User: The target is a bacterial calcineurin-like phosphoesterase domain-containing protein: MEETCYSIDIQGARIIALNSHRQQADQVPWLEERLKNNPNRWTIVTFHHPILSSAKGRDNKELRDLWKPVFDKYKVDLVLQGHDHTYARAGFEKVPSSINAKQKSGTMYVVSVSGSKMYDLVPQDWMARRGEDTQLYQIVRVERDRIVYESRTATGEKYDAFELRKRPGRANDLIDRNPKTPERRRPATKPPAE

The starting binder is a nanobody: QVQLVESGGGLVQAGGSLRLSCAASGRDSRVLVVGWFRQAPGKEREIVGAINSLLGTTYYADSVRGRVTISRDYAQNTVYLQMNSLKPEDTAVYYCAATNLIILGAINIEELYSYWGQGTQVTVSS

Predicted complex (target, then binder):
Amino acid sequence: MEETCYSIDIQGARIIALNSHRQQADQVPWLEERLKNNPNRWTIVTFHHPILSSAKGRDNKELRDLWKPVFDKYKVDLVLQGHDHTYARAGFEKVPSSINAKQKSGTMYVVSVSGSKMYDLVPQDWMARRGEDTQLYQIVRVERDRIVYESRTATGEKYDAFELRKRPGRANDLIDRNPKTPERRRPATKPPAE
Amino acid sequence: QVQLVESGGGLVQAGGSLRLSCAASGRDSRVLVVGWFRQAPGKEREIVGAINSLLGTTYYADSVRGRVTISRDYAQNTVYLQMNSLKPEDTAVYYCAATNLIILGAINIEELYSYWGQGTQVTVSS
């Protein structure tokens, strides 16, 4: 179903879903209103086409230039991007602010696995955890002073994890809970039996 | 805390239709992801389909694709499974399952569902 952009308040977070397929610029005034008038302690944004892309030749600079400054202005806590068959989670200190290049964004970015297209992951310095061709789901638990994030495989194994801790008057703290198991990458010369 | 009650099961002729309902109640009963599972005699439980209300997305198993539709009534806090063109192999106990966690990515994984109904029998005669 082709839905417009929307938001929902749940568990102490505002979750904002953007439409990255169409009318991206027209959504900005609405997005700013939702971010400005947010009574929740936490803000999570989600959309399909990544603005921090893990795939070679798939950089979406036009969309990034349109949306990322807004996320930085209003200090969005977590951005969950989809669509690709790749997983990448940013190093929290590796993403600069679009409105002040001498500062870090303070936003955690994840590209989650979804969709039917196959993309090659190109490792980049901003990535702290990567994954290819692995079905993952993400659990986001919102507590008053922290967000607990887990990414898990289909069998329930923790693949990635972190906490964001809210700090009044300054950027969130990150507690990295990466299990440090081997990253799932493309199969060798033989496909996996599944 | 979340209680799920299925209804709408019964006996139906092959080719017929049936609508199952899953009503959620209890404290914190605003669930974000609802799945329908089924277990036929002698088989493992399998997903039929699921809806993620946060993302507005649905999942359907290949065995039922094109024959089922999941919809949600937020006012009644109820999720429906509409089944059409029923076949004898659709005979099973159908379970509603849910989680109130914020889930992204795949929703066809049984382990993410924390709350389960008691099941309702669907029998499709030939």

Where do they meet?

Advisor: The site is a largely hydrophobic patch of target strands, including Y6, I8, I10, I15, L80 and Y137 through V142, with loop residues Q11 and A154 nearby. The nanobody, numbered sequentially, reaches it with L32 in CDR1, L54 in CDR2 and much of CDR3, where I102 and L104 form backbone hydrogen bonds with target V140 and Q138. All structures and binding effects here are computed, not measured.

User: What does L101V do in the binder's CDR3?

Advisor: The modelled interaction is essentially unchanged. Leucine rests on target I139, while the shorter valine touches target R141 instead, apparently an even trade. The starting design remains the current lead.

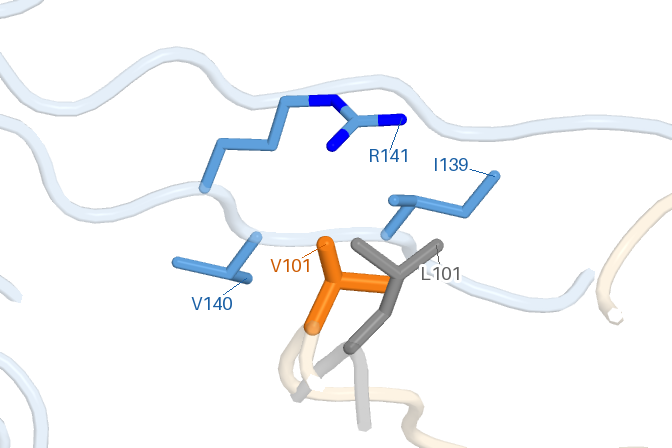
L101V beside target I139, V140 and R141, with the old side chain gray, the new one orange and target residues blue. Each close-up shows one of several predicted models, with close polar atoms joined by dashes; the text follows the consensus of the predictions, so the two can differ.

User: And R30S, in CDR1?

Advisor: Predicted binding holds steady, so the mutation is not kept. Arginine only grazes target I8, D9 and I10, and serine grazes just I10. There seems to be little to lose.

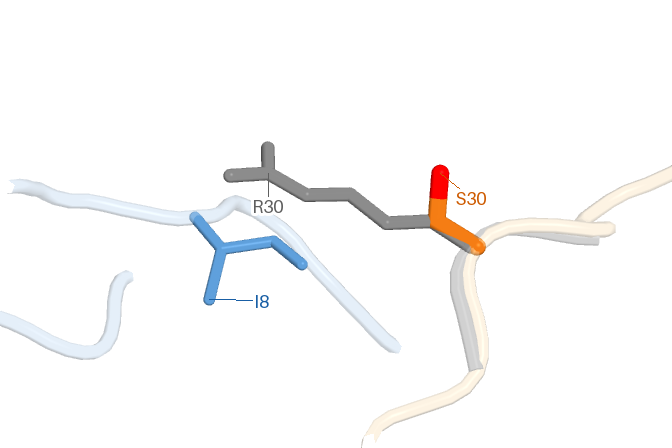
R30S near target I8, with the old binder laid onto the new pose.

User: What about N100D, L101V and I102V together in CDR3?

Advisor: This candidate weakens the modelled interaction and is dropped. In the current lead, N100 has a backbone hydrogen bond to target Q11, L101 touches target I139, and I102 lies against target I15 and V140. The candidate has no reliable placement, so its contacts are unknown. Since L101V alone is neutral, the new charge at 100 or the smaller side chain at 102 may be responsible, but their effects cannot be separated.

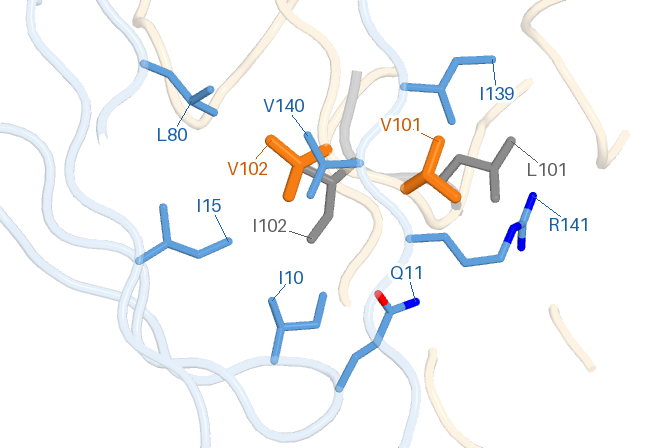
I102V and L101V with target residues including I15, I139, V140 and R141.

User: What happens with I103L, also in CDR3?

Advisor: The modelled interaction gets far stronger, and this becomes the current lead. Both side chains touch target I139, and binder N100 loses its backbone hydrogen bond to target Q11, so the contacts do not explain the gain. Perhaps leucine, which branches farther from the backbone, fits the loop more comfortably.

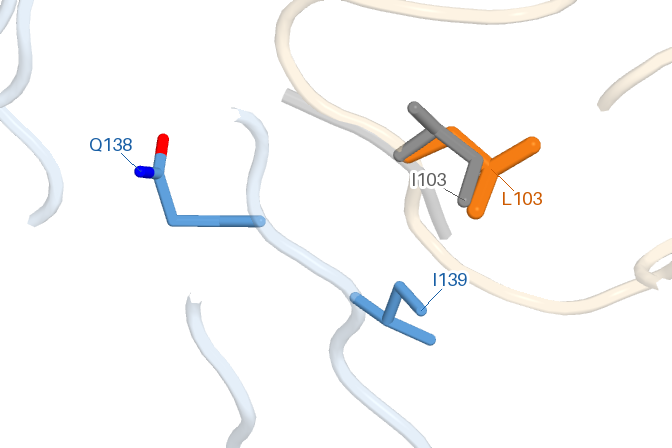
I103L next to target Q138 and I139.

User: How does L104N fare, one position along?

Advisor: It makes no real difference to predicted binding and is set aside. Asparagine gives up leucine's contact with target L80, but keeps the backbone pairing with target Q138 and adds another hydrogen bond to that residue. The polar contact may offset the lost hydrophobic one.

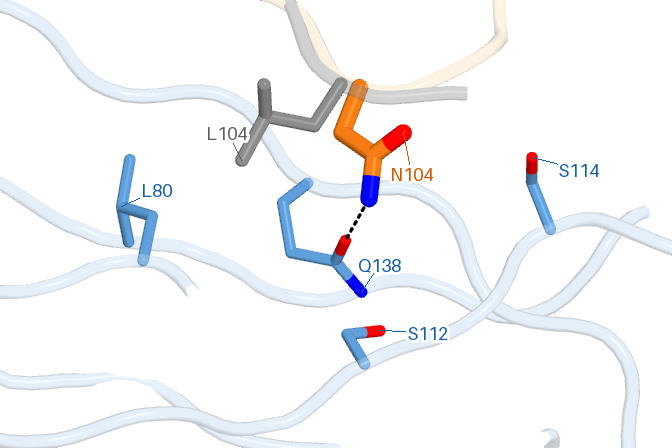
L104N among target L80, S112, S114 and Q138.

User: What about L32Y in CDR1?

Advisor: The modelled interaction weakens, so leucine stays. Leucine contacts target I10, and tyrosine reaches both I8 and I10. Binder L54 also gains contact with target I8, and binder N100 recovers its backbone bond to target Q11. These additions do not account for the decline, though a rigid ring with a polar tip may suit this aliphatic patch less well.

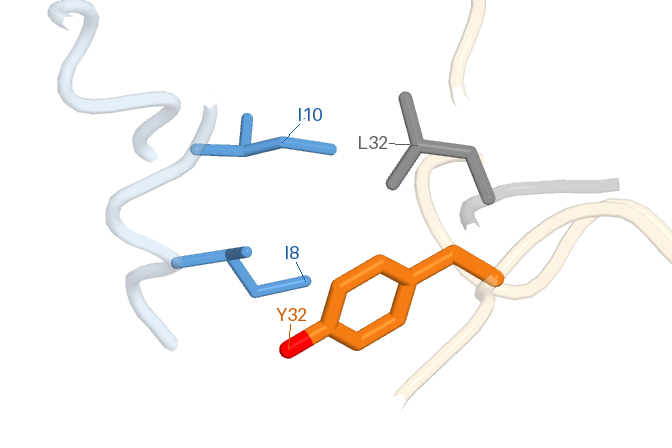
L32Y against target I8 and I10.

User: And A106R in CDR3?

Advisor: It strengthens the modelled interaction and joins I103L in the current lead. Alanine by now rests on target Y137. Arginine preserves that contact and also hydrogen-bonds to the backbone of target A154. Its length probably lets it lie along the ring while delivering a hydrogen-bond donor to the neighbouring loop.

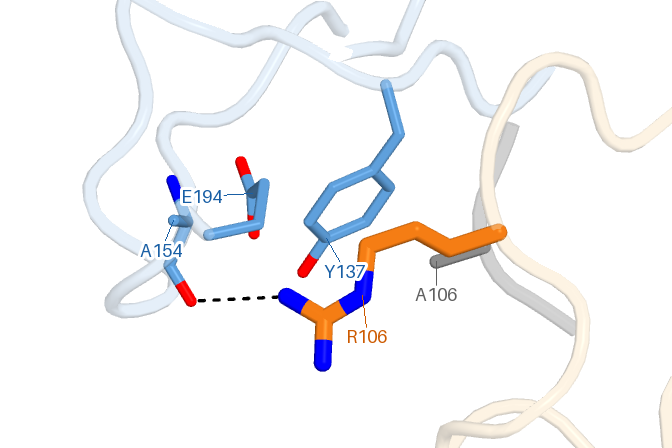
A106R with target Y137, A154 and E194.

User: What does G56N do in CDR2?

Advisor: Predicted binding stays level, and the mutation is left out. Glycine has no consistent contact with the target, and asparagine only brushes target Y6, probably too lightly to matter.

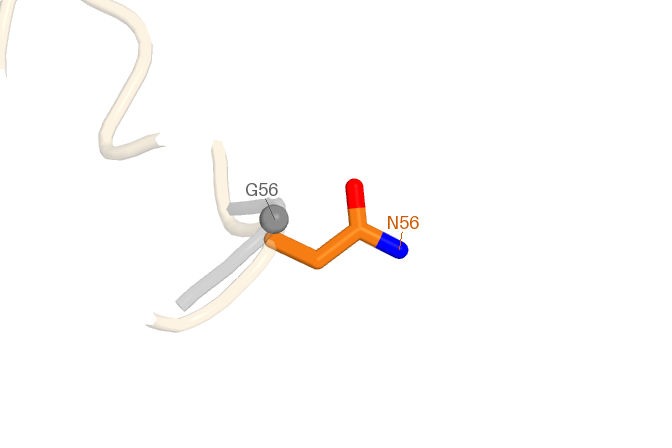
G56N, with no target residue close enough to be drawn.

User: What about L104P in CDR3?

Advisor: The modelled interaction becomes far weaker, and the candidate is discarded. Proline still touches target L80 and Q138 and adds V140, but the backbone pairing with Q138 disappears. Binder R106 also exchanges its bond to target A154 for one to target Q135. Proline has no backbone NH to donate, whereas the tolerated asparagine keeps the pairing, which suggests that the main chain matters most here.

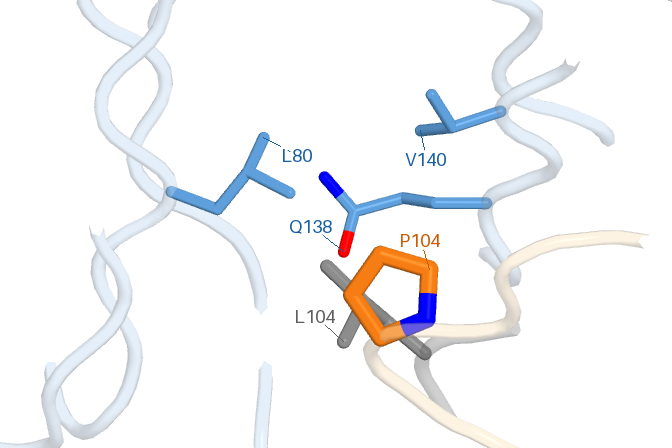
L104P beside target L80, Q138 and V140.

User: How about I109F, farther along CDR3?

Advisor: Weaker modelled binding follows, so isoleucine is retained. Either residue contacts target Y137, but with phenylalanine present, binder R106 loses its hydrogen bond to the backbone of target A154. The larger ring may disturb the arginine's position.

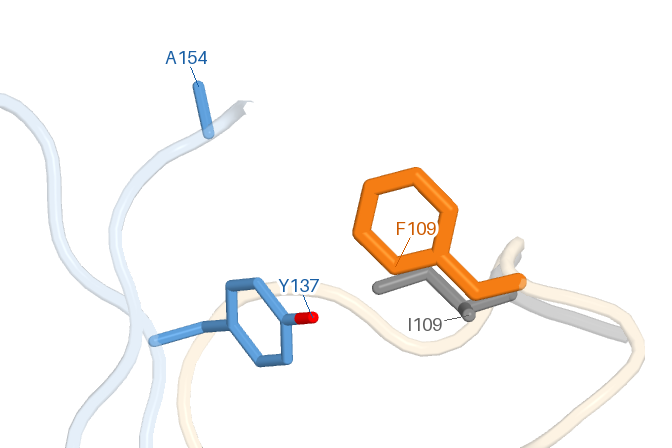
I109F near target Y137 and A154.

User: And G105N, in the same loop?

Advisor: This weakens the modelled interaction and is not carried forward. Glycine only skims target Y137, while asparagine presses against it and hydrogen-bonds to the backbone of target Q138. The contacts alone would suggest a gain. Possibly the loop needs a backbone shape that glycine adopts more easily.

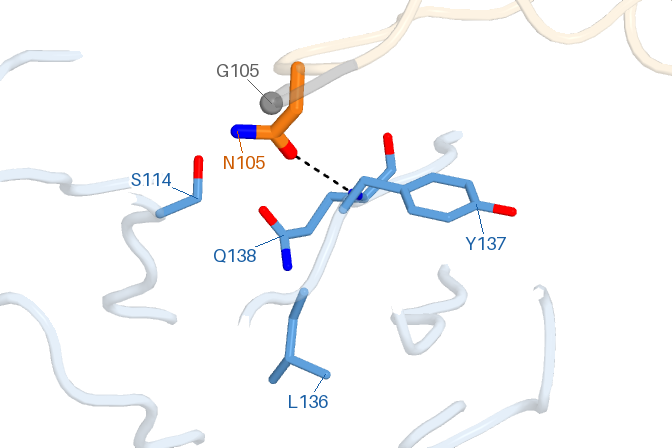
G105N among target S114, L136, Y137 and Q138.

User: What does N100H do in CDR3?

Advisor: The modelled interaction is about as strong as before, so asparagine stays. Both residues lie against target I10 and Q11, and histidine adds a hydrogen bond to Q11. That bond may bring little benefit because these polar groups could otherwise bond with water.

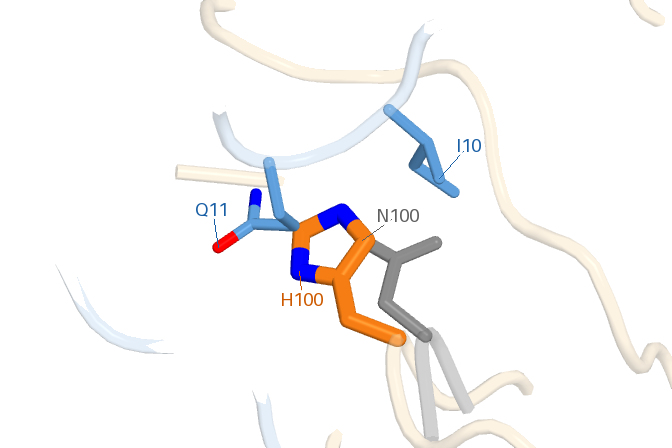
N100H beside target I10 and Q11.

User: What happens with G105T?

Advisor: The modelled interaction gets much weaker, and glycine is kept. Where glycine has only a faint contact with target Y137, threonine hydrogen-bonds to the backbone of target Q138. Binder R30, N100 and I102 gain contacts around target I10 and Q11, but N100 stops resting against Q11, binder L103 leaves target I139, and binder L104 leaves target L80. The loop appears to shift. With asparagine also unfavorable, this suggests that position 105 does best without a side chain.

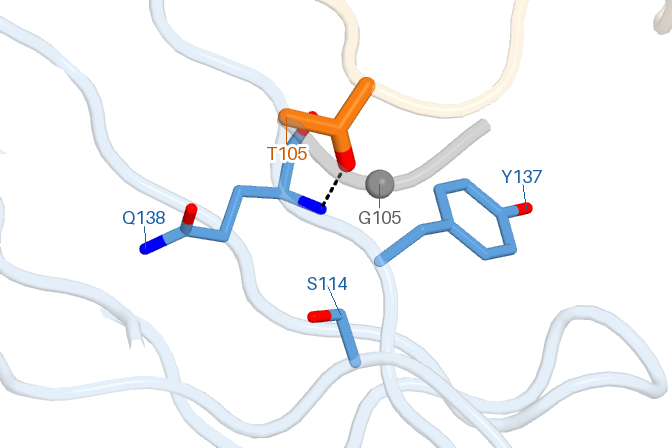
G105T with target S114, Y137 and Q138.

User: And L112Y, toward the end of CDR3?

Advisor: There is no appreciable change in predicted binding, and the current lead stands. Leucine now touches target I139, while tyrosine spans Y137 and I139, and binder R30 settles against target I8 and I10. The position seems to have room for a ring without benefiting from it.

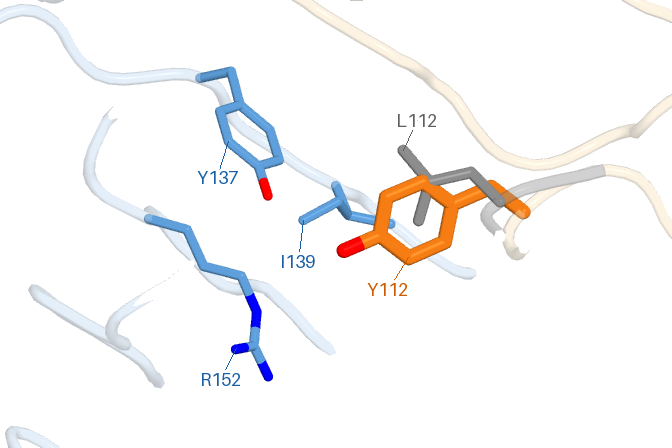
L112Y near target Y137, I139 and R152.

User: What about S53L and G56I in CDR2, combined with E111D in CDR3?

Advisor: Together they make the modelled interaction stronger, and all three enter the current lead. Position 53 trades a light touch on target Y6 for one on I8. Isoleucine at 56 lies against target Y6, where glycine had no lasting contact. Shortening E111 to aspartate loses a salt bridge with target R152, while binder R30 gains contact with target I8 and I10. Hydrophobic cover for Y6 is a plausible benefit, and would fit the polar asparagine doing little at 56, but no single mutation can be credited.

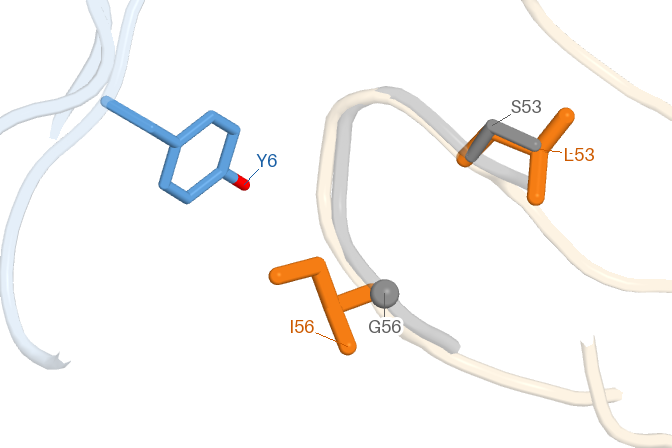
S53L and G56I beside target Y6.

User: How does I102T fare in CDR3?

Advisor: The modelled interaction weakens sharply, and the candidate is rejected. Isoleucine sits against target I15 and V140 and pairs with the backbone of V140. With threonine, the complex has no dependable predicted arrangement. A smaller side chain bearing a hydroxyl probably fills this hydrophobic spot poorly. The earlier candidate containing I102V is consistent with a need for size, though it carries other mutations.

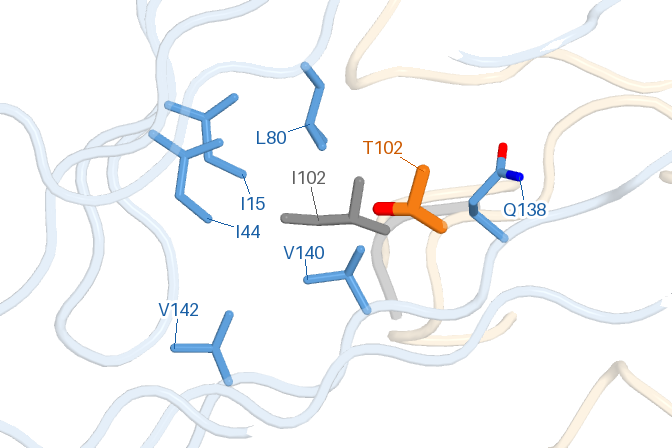
I102T among target I15, I44, L80, Q138, V140 and V142.

User: And L54R in CDR2?

Advisor: Modelled binding is far weaker, so leucine remains. It contacts target I15 while its backbone hydrogen-bonds to target Y6. The arginine variant cannot be placed with confidence, so its contacts are unknown. A likely difficulty is fitting a long, charged side chain into a nonpolar spot.

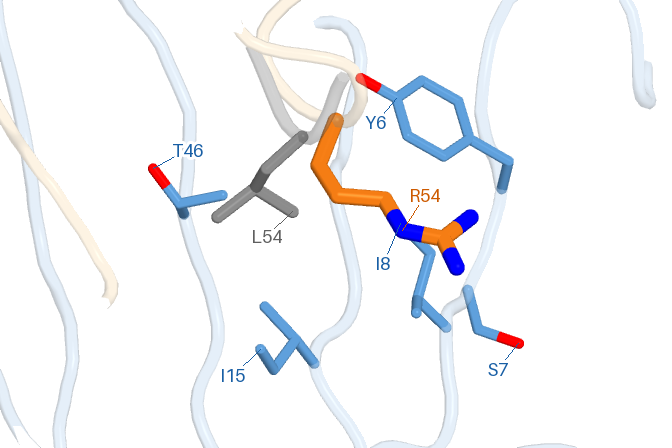
L54R laid onto the earlier design's pose, near target Y6, S7, I8, I15 and T46.

User: Which design comes out best overall?

Advisor: The one carrying S53L, G56I, I103L, A106R and E111D. Its modelled interaction is far stronger than the starting design's, and its interface is confidently predicted. Its sequence is: QVQLVESGGGLVQAGGSLRLSCAASGRDSRVLVVGWFRQAPGKEREIVGAINLLLITTYYADSVRGRVTISRDYAQNTVYLQMNSLKPEDTAVYYCAATNLILLGRINIEDLYSYWGQGTQVTVSS

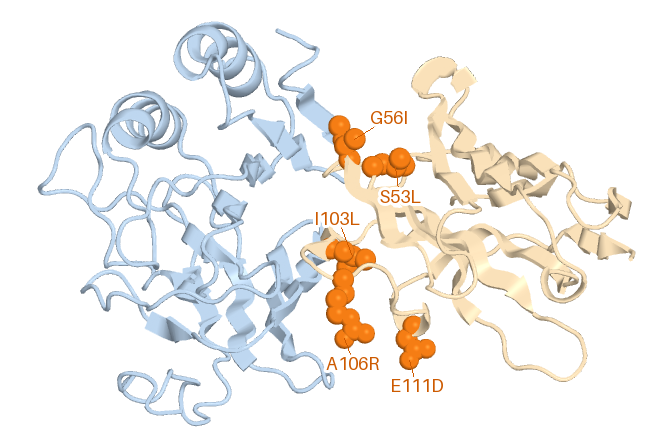
The whole final complex, with the target pale blue, the binder pale orange and side chains that differ from the start as orange spheres.

User: What does this target want from a binder?

Advisor: The predictions favor a CDR3 whose backbone pairs with target V140 and Q138 through binder positions 102 and 104, supported by aliphatic side chains. That means isoleucine at 102 against target I15 and V140, leucine at 103 against I139, leucine at 54 against I15, and leucine at 32 across I8, I10 and I15. Position 104 accepts leucine or asparagine, both of which preserve the pairing.

Around target Y137, they favor glycine at binder 105, isoleucine at 109, and arginine at 106 reaching the backbone of target A154. Isoleucine at binder 56 covers target Y6, though it is supported only as part of a combination. Binder positions 30, 100, 101 and 112 each tolerate a substitution without gaining from it.

The predictions argue against proline at 104, asparagine or threonine at 105, threonine at 102, arginine at 54, and the aromatic replacements at 32 and 109. Extra contacts often bring no predicted gain here, so preserving the backbone pairing and the hydrophobic fit comes first.